Biochemist: The target is NAD kinase from Syntrophomonas wolfei: MKIILVNNRFKENTEKKAQEIAGQLSALNVEVIIDNGLDEPYAGTVDFIMVLGGDGTMLRAARRYGQRAIPVLGVNMGTVGFLSNIEINELAEYLPLILREEYSLEARMMLEVAVFQQQSLLTRVFCLNELLLRSNSPRMLSFALEISGQKLEPYRGDGLIVSTTTGSTAYSLSAGGPIADPQLDAFIVTPVASHIINKRPLVVSPEREISLHLLEEREAIIGIDGQIKMDFGAENRVLIKRAPHPLLMVNLKAKPFFTSIDRSLQRQ

The starting antibody Fv, numbered sequentially along each chain, is: VH: QVQLVQSGAEVKKPGSSVKVSCKASGGTFSHYAIHWVRQAPGQGLEWMGVIIPILGTADYNQRFKGRVTITADESTSTAYMELSSLRSEDTAVYYCARGHTWKTSHGYFDYWGQGTLVTVSS VL: DIVMTQTPLSLSVTPGQPASISCRSSQSLLHSIGFNYLHWYLQKPGQSPQLLIYLGSNRASGVPDRFSGSGSGTDFTLKISRVEAEDVGVYYCMQALQTPLTFGQGTKLEIK

Structure prediction before any mutation:
Amino acid sequence: MKIILVNNRFKENTEKKAQEIAGQLSALNVEVIIDNGLDEPYAGTVDFIMVLGGDGTMLRAARRYGQRAIPVLGVNMGTVGFLSNIEINELAEYLPLILREEYSLEARMMLEVAVFQQQSLLTRVFCLNELLLRSNSPRMLSFALEISGQKLEPYRGDGLIVSTTTGSTAYSLSAGGPIADPQLDAFIVTPVASHIINKRPLVVSPEREISLHLLEEREAIIGIDGQIKMDFGAENRVLIKRAPHPLLMVNLKAKPFFTSIDRSLQRQ
Amino acid sequence: QVQLVQSGAEVKKPGSSVKVSCKASGGTFSHYAIHWVRQAPGQGLEWMGVIIPILGTADYNQRFKGRVTITADESTSTAYMELSSLRSEDTAVYYCARGHTWKTSHGYFDYWGQGTLVTVSS
Amino acid sequence: DIVMTQTPLSLSVTPGQPASISCRSSQSLLHSIGFNYLHWYLQKPGQSPQLLIYLGSNRASGVPDRFSGSGSGTDFTLKISRVEAEDVGVYYCMQALQTPLTFGQGTKLEIK
């Protein structure tokens, strides 16, 4: 059995704890790969991923490994978020269940984001929370949104968020989007500071394709999960689809989403 | 309480097909593998295949050579097993069972349906 | 395919006496982390199979402690320390190391 431990190297207690856990697993004849973000993602076959940290560390793990159909467990290291399942001090209790594979999985939809220059694919990335299109200057953007080939009236404002239901509690929420049940598959399309009164947030079928491009030359940025930035100009377009595979989140301990919303949002 | 309830007994002619349903309740349907096992009269247990609803994938015992199709409908928490080109040798009780895990292997079957008798006669 | 062989195929036991059923696989069922992917089921007359033992030696919920599983690799044993009337039925071992999952032929336990 081979496990990846994902941590954030800038949090001293997570690095130390990752080494400690790796030692415990090695004593049980489990091969351990530590991913602290410095190296390329591990490319070999693995059976399980354990994320030590908060939602940001989980977002990185999802982008790196989410398309590989590997179970991913979020282990909270002190900051309450939406993506952890157990606390670090409970790990010893749950480790026998992990090794016996006595846990359930919850599927979380991911986005596939393809950025083009004219007809050429520049990059393809996956994300768990959202894609943000925003202005990189004091000037507003004028941009086109297409949903499965259906052109909406042009947008004018600071930008647009296309999020998953998991991402509904992230930037989309701050921009006025609804909180969505993460068990649903959907796109949530949320305008950012729109100057067009009728541009409300849209909830869109996961079977749709979403396309964005600028209608005039402006400096813009594509943001991915609030952690990756790419320049975006008038010769670019982005295509957004449901990713081929969901993130497979491990469920060892019941975590009621609706009863925990206020606590989780207050601490962010 | 997890429960698996199967469709009722069927009598079929050779060359036809049968579709047996398995409705799960008392748990999260998509989180676990659903296996199909048959038992001919007076005989042992034979594994037919499995569906993993969360992945949308199935795996089959090659002994049935594409005659078996296993599907799942998450909206109704129901798995289906369809066996085509029926022969008299297919007369058996057909069981669904829940694996403790989402994988096609490693699973132990902690919950079983009541069984569905399929009789194939001319 | 992994072939599972049970012995004996039939067993007649006086109530209160022990019973032992052997299960052999054509290849090792031991995983590198120390688990044997071998499970035991009881099918009582007229009923669906029910889980008795999982991963070679763990009793399922509600299974009396007179049932025990042992063995590793290719050779496994199910023991009943004191047979009771309710233990009548057919016992099956199953390997779950790899697909296709395969069962032993079954061992019919009867009371003398």

Structural biologist: All structures and binding effects here are computed, not measured.

Biochemist: The first design has heavy-chain H to S at position 31 and H to Q at 106. Is that enhancing, neutral or detrimental?

Structural biologist: Heavy-chain H31 rests against target S104 and L105, hydrogen-bonding to both, while H106 hydrogen-bonds to target E101. The prediction is strongly detrimental. No reliable binding arrangement emerges; lost hydrogen bonds may be why, but neither replacement is isolated.

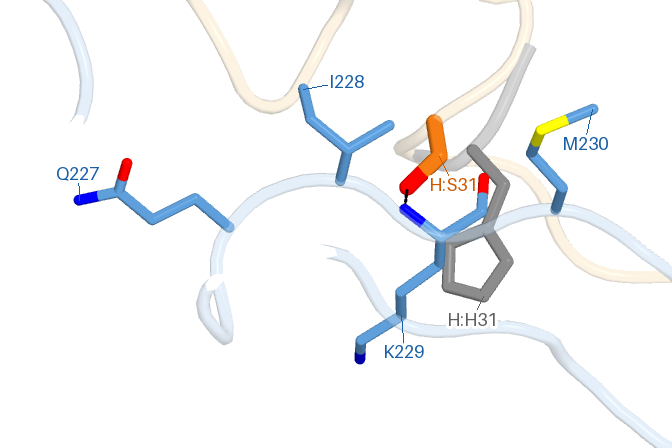
Heavy-chain H to S at 31 near target Q227, I228, K229 and M230, with the old binder overlaid on the new pose (old side chain gray, new orange, target blue). In every panel, a dashed line is a polar contact in that particular model; only those that persist from model to model count as bonds in the text.

Biochemist: Does heavy-chain H to S at position 31 with light-chain H to Y at 39 leave binding better or worse?

Structural biologist: Unlike heavy-chain H31, light-chain H39 has no consistent target contact. Predicted binding is worse. The complex is too uncertain to explain why, and the starting design remains the incumbent.

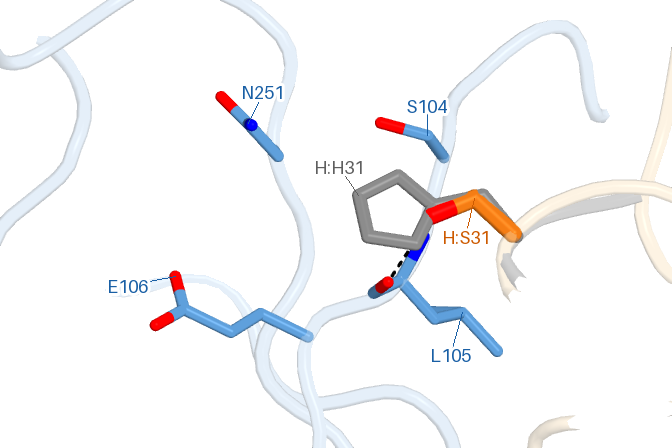
Heavy-chain H to S at 31 beside target S104, L105, E106 and N251.

Biochemist: Does heavy-chain H to S at position 31 with G to D at 56 gain affinity?

Structural biologist: Heavy-chain G56, in CDR-H2, has no regular target partner. Yes, predicted affinity improves, making this the incumbent. S31 still fits against target S104 and L105, without the hydrogen bonds, and D56 gains no partner, so contacts don't explain the gain. Serine's acceptability here suggests its companions caused the earlier losses.

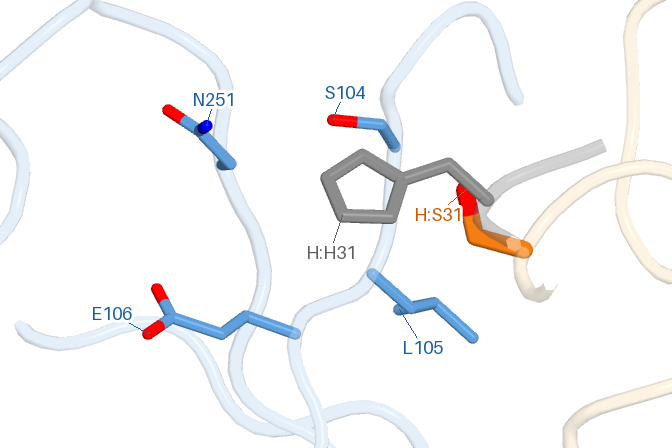
Heavy-chain H to S at 31 with target S104, L105, E106 and N251.

Biochemist: How would you classify heavy-chain T to R at position 57 with light-chain H to R at 31?

Structural biologist: The threonine has no stable contact, and the histidine grazes target M1. Neutral, by prediction, so neither is kept. Heavy-chain R57 stays unengaged, and light-chain R31 only brushes target M1 and D47, perhaps too lightly to matter. Heavy-chain T101 gains a hydrogen bond to target E101's backbone.

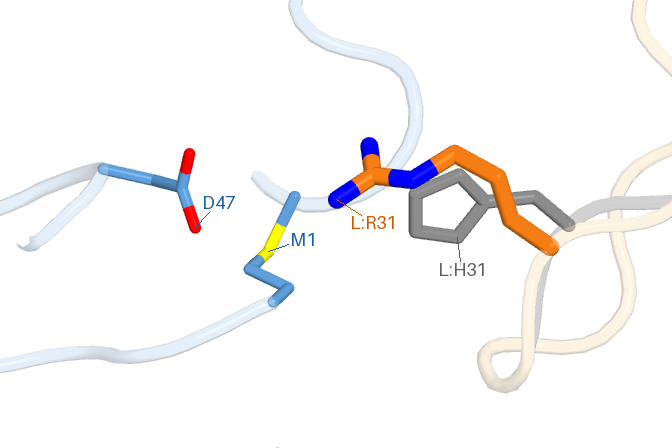
Light-chain H to R at 31 near target M1 and D47.

Biochemist: Is binding better or worse with heavy-chain D to G at position 56 and W to Y at 102?

Structural biologist: D56 is unengaged, while W102 in CDR-H3 lies against target P71, Y103 and L105. Neither; modelled binding is about equal, and the incumbent stays. Tyrosine covers the same patch, suggesting either aromatic ring serves. Heavy-chain K103 also gains a salt bridge to target D47.

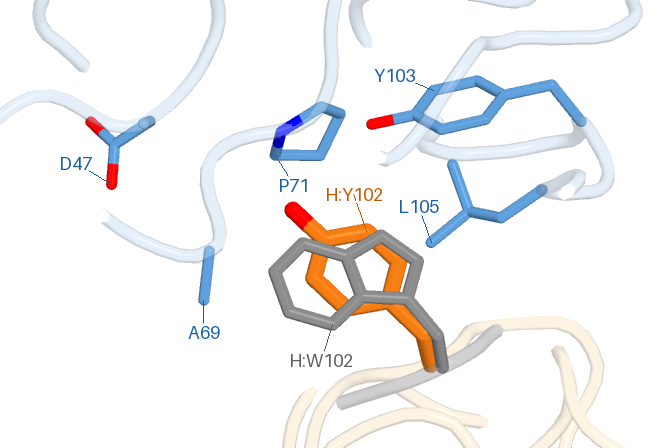
Heavy-chain W to Y at 102 among target D47, A69, P71, Y103 and L105.

Biochemist: Is heavy-chain Y to W at position 108 a gain-of-affinity replacement?

Structural biologist: The tyrosine hydrogen-bonds to target E102. No, computed affinity is essentially unchanged, so tyrosine stays. Tryptophan leans against E102 instead, and its broader surface may offset the lost bond.

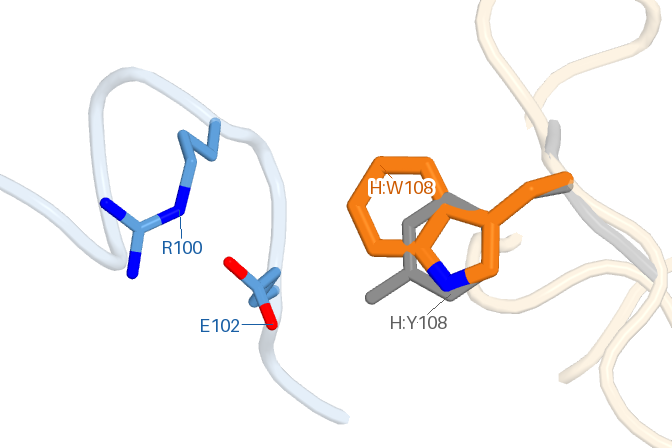
Heavy-chain Y to W at 108 beside target R100 and E102.

Biochemist: Is heavy-chain T to Q at position 101 enhancing, neutral or detrimental?

Structural biologist: This CDR-H3 threonine only skims target E101. The replacement is predicted to be severely detrimental and is dropped. There is no trustworthy pose to inspect, but the short, branched threonine may help shape the loop for its binding neighbours.

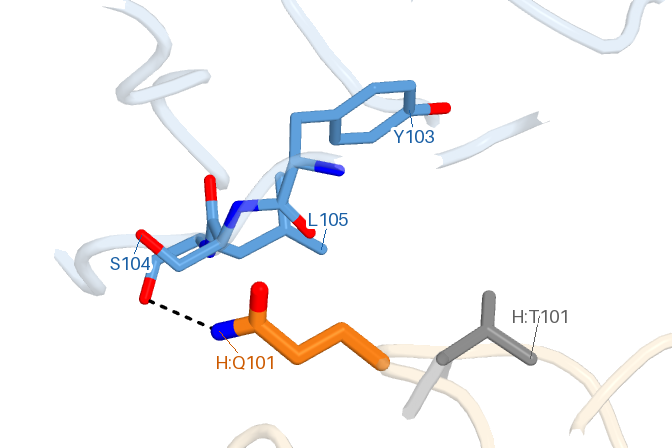
Heavy-chain T to Q at 101 near target Y103, S104 and L105, with the old binder overlaid on the new pose.

Biochemist: Does heavy-chain G to D at position 27 bind better or worse than the incumbent?

Structural biologist: This CDR-H1 glycine makes no lasting contact. Slightly better in the prediction, and it is carried forward. Aspartate makes none either, though light-chain H31 now settles against target M1. The small benefit is probably indirect.

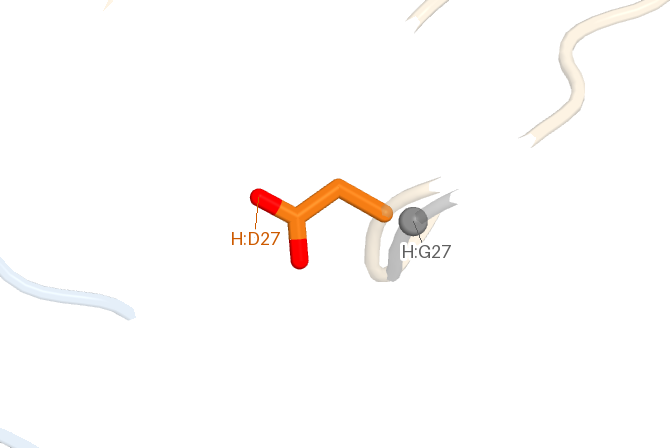
Heavy-chain G to D at 27, with no target residue close enough to draw.

Biochemist: Does affinity rise with heavy-chain D to G at position 27, S to N at 31 and D to G at 56?

Structural biologist: Of these, only the serine engages the target, at S104 and L105. No, expected affinity falls, so the incumbent holds. Asparagine keeps those contacts and adds a hydrogen bond to L105's backbone. Losing the aspartates may outweigh that bond, although asparagine could carry its own cost.

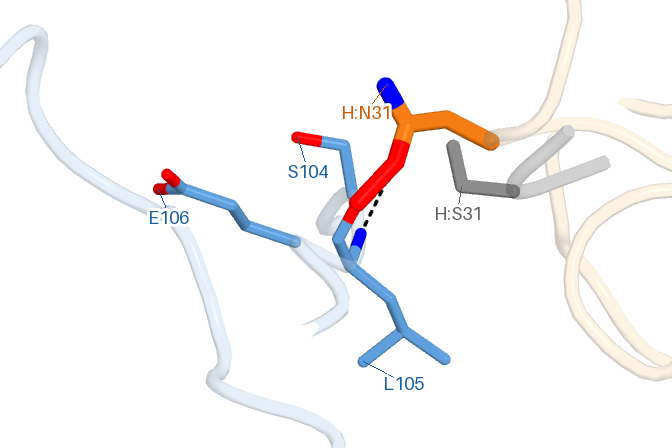
Heavy-chain S to N at 31 beside target S104, L105 and E106.

Biochemist: How would you classify heavy-chain T to R at position 57 alone?

Structural biologist: The threonine has no regular partner. Enhancing, by computation, and this becomes the incumbent. Arginine finds no partner either. Longer-range electrostatics might contribute, but the earlier neutral pairing suggests the benefit depends on the surrounding sequence.

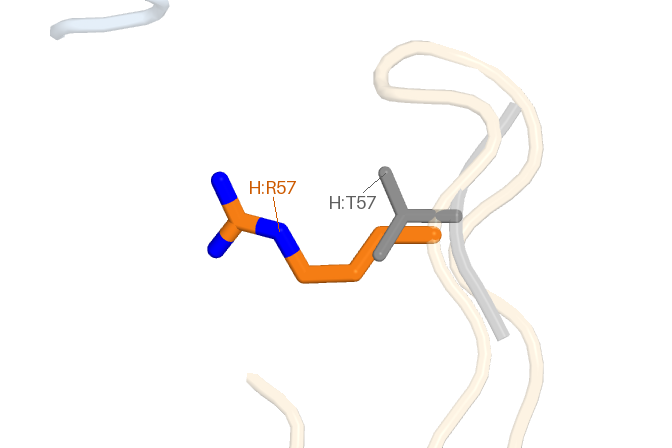
Heavy-chain T to R at 57, with no target residue within drawing range.

Biochemist: Is heavy-chain Y to F at position 32 better or worse?

Structural biologist: The tyrosine lightly touches target S104. Neither; predicted binding is about equal, so tyrosine remains. Phenylalanine sits more fully against S104, and heavy-chain I54 meets target E106, but heavy-chain W102 loses its hydrogen bond and packing with target Y103. These shifts may cancel.

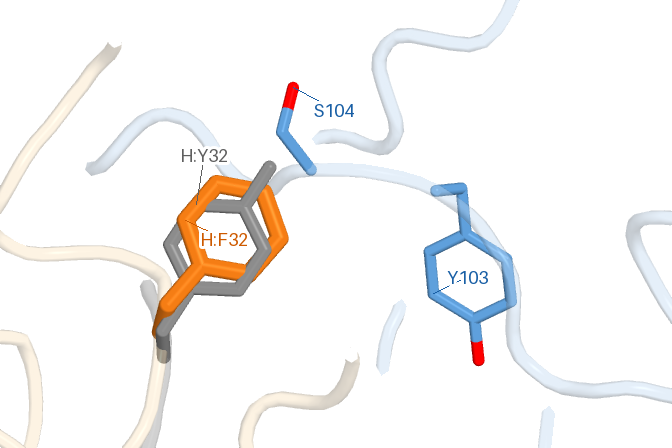
Heavy-chain Y to F at 32 beside target Y103 and S104.

Biochemist: Do heavy-chain D to G at positions 27 and 56, plus R to Y at 57, gain affinity?

Structural biologist: None of the outgoing residues holds a target contact. No, modelled affinity drops, and the design is set aside. The new residues hold none either. The contact shifts elsewhere resemble those of the preceding neutral design, so removing the charged side chains seems a likelier cause.

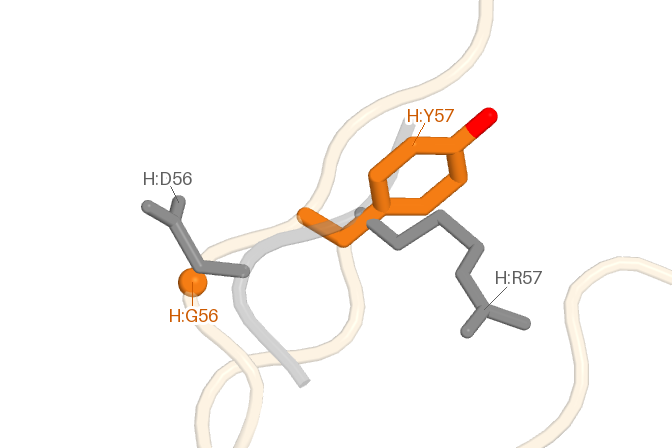
Heavy-chain R to Y at 57 and D to G at 56, with no target residue near enough to show.

Biochemist: Classify heavy-chain D to G at position 56 with R to T at 57.

Structural biologist: Neither current residue engages the target steadily. Slightly detrimental in the prediction, so both stay. Glycine and threonine add no contacts. The loss fits an indirect benefit from arginine, without establishing one for aspartate.

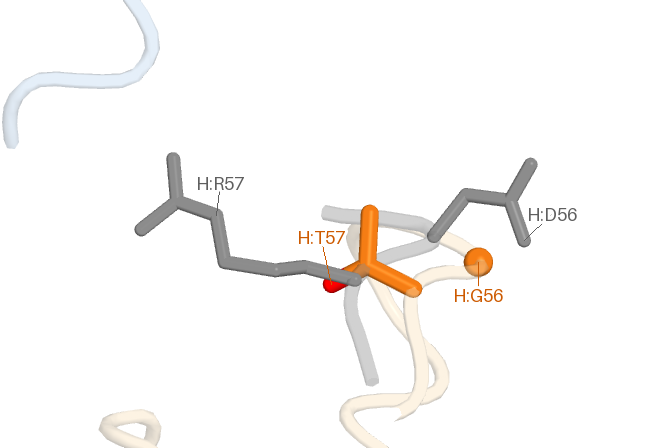
Heavy-chain R to T at 57 and D to G at 56, with no target residue within drawing range.

Biochemist: Does light-chain H to R at position 31 alone leave binding better or worse?

Structural biologist: The histidine just grazes target M1. Neither; computed binding is about level, and histidine stays. Arginine also only grazes M1. Heavy-chain Y32, I54 and T101 gain contacts with target S104, E106 and E101 respectively, perhaps balancing a lost salt bridge between heavy-chain K103 and target D47.

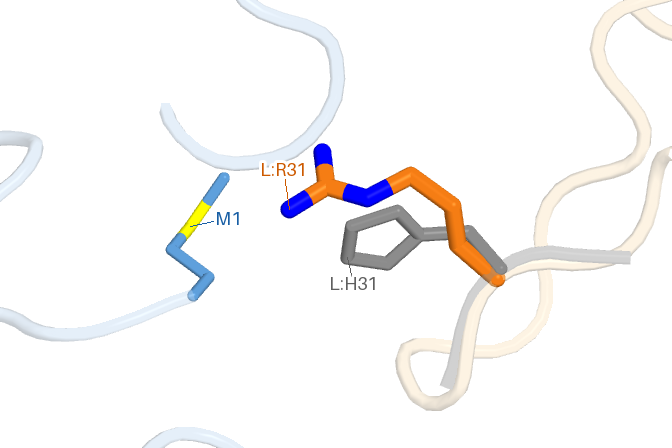
Light-chain H to R at 31 near target M1.

Biochemist: Is there an affinity gain from light-chain F to Q at position 35 with Y to N at 54?

Structural biologist: F35 in CDR-L1 presses against target L99 and R100, while framework Y54 brushes target E102. No, predicted affinity decreases, and neither is kept. Glutamine still meets R100 and hydrogen-bonds to L99's backbone, asparagine loses touch, and heavy-chain Y32 gains contact with target S104. A polar bond may poorly repay lost aromatic packing, though either replacement could be responsible.

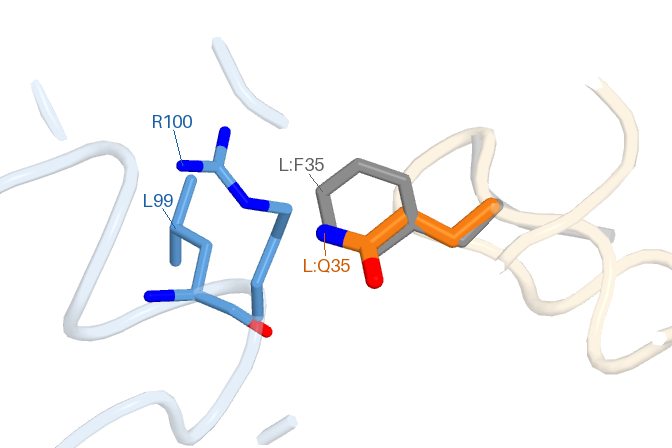
Light-chain F to Q at 35 beside target L99 and R100.

Biochemist: Take heavy-chain V to G at position 50, with light-chain L to F at 55 and N to D at 58. Enhancing, neutral or detrimental?

Structural biologist: Only the leucine, in CDR-L2, has a steady contact, with target R100. Enhancing, as modelled, and all three enter the incumbent. Light-chain F55 lies against R100, while D58 forms a salt bridge to it. A ring and a carboxylate both suit arginine's flat, positive group, which may explain the gain, although no replacement is isolated. Meanwhile, heavy-chain W102 loses its hydrogen bond to target Y103, and heavy-chain K103 loses its bridge to target D47 and its packing against target E101.

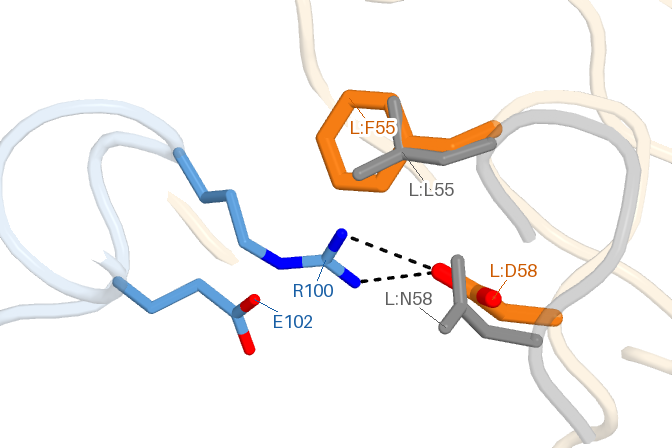
Light-chain L to F at 55 and N to D at 58 beside target R100 and E102.

Biochemist: On this incumbent, is heavy-chain Y to F at position 32 better or worse?

Structural biologist: The tyrosine skims target Y103 and S104. Neither; expected binding is about equal, so it stays. Phenylalanine rests against S104, and heavy-chain H106 gains packing against target E101. The hydroxyl appears dispensable in both backgrounds.

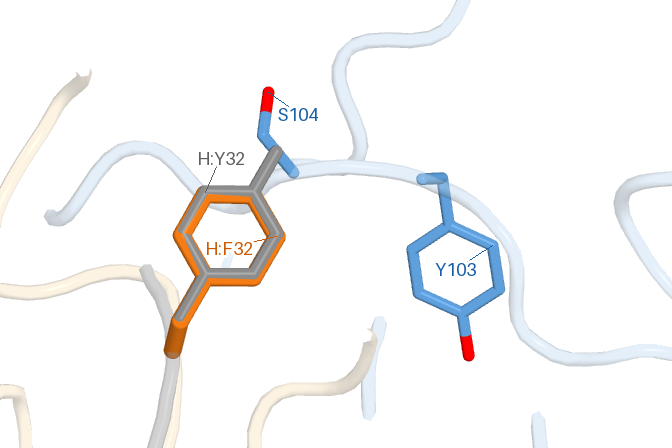
Heavy-chain Y to F at 32 near target Y103 and S104.

Biochemist: Which design is best overall?

Structural biologist: The one carrying heavy-chain D27, S31, G50, D56 and R57 with light-chain F55 and D58. It is predicted to bind far better than the start, with a confidently modelled interface: VH: QVQLVQSGAEVKKPGSSVKVSCKASGDTFSSYAIHWVRQAPGQGLEWMGGIIPILDRADYNQRFKGRVTITADESTSTAYMELSSLRSEDTAVYYCARGHTWKTSHGYFDYWGQGTLVTVSS VL: DIVMTQTPLSLSVTPGQPASISCRSSQSLLHSIGFNYLHWYLQKPGQSPQLLIYFGSDRASGVPDRFSGSGSGTDFTLKISRVEAEDVGVYYCMQALQTPLTFGQGTKLEIK

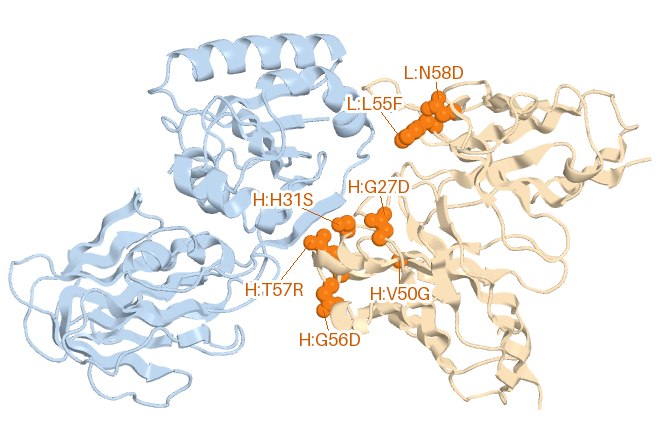
The whole final complex, with the target pale blue, the binder pale orange and side chains that differ from the start as orange spheres.

Biochemist: What does this target want from a binder?

Structural biologist: The predictions favor a grip centred on target L99 through A107. Target R100 suits aromatic light-chain F35 and F55 alongside acidic D58. Target E101 and E102 suit positive or hydrogen-bonding partners: heavy-chain K103 and H106 for the former, and Y108 for the latter, where tryptophan also serves. Heavy-chain H100, T101 and S31 hydrogen-bond to the target's backbone.

The nonpolar surface around target P71, L105 and L248 takes an aromatic ring at heavy-chain 102 and hydrophobic heavy-chain I54 and L55. Light-chain H31 and I33 cover target M1, while light-chain S32 bonds to target N29. Away from direct contact, the predictions favor heavy-chain R57 and, slightly, D27.

They argue against glutamine at heavy-chain 101. Less certainly, because these came in combinations, they also disfavor glutamine at heavy-chain 106, tyrosine at light-chain 39, and trading the rings at light-chain 35 and 54 for polar amides.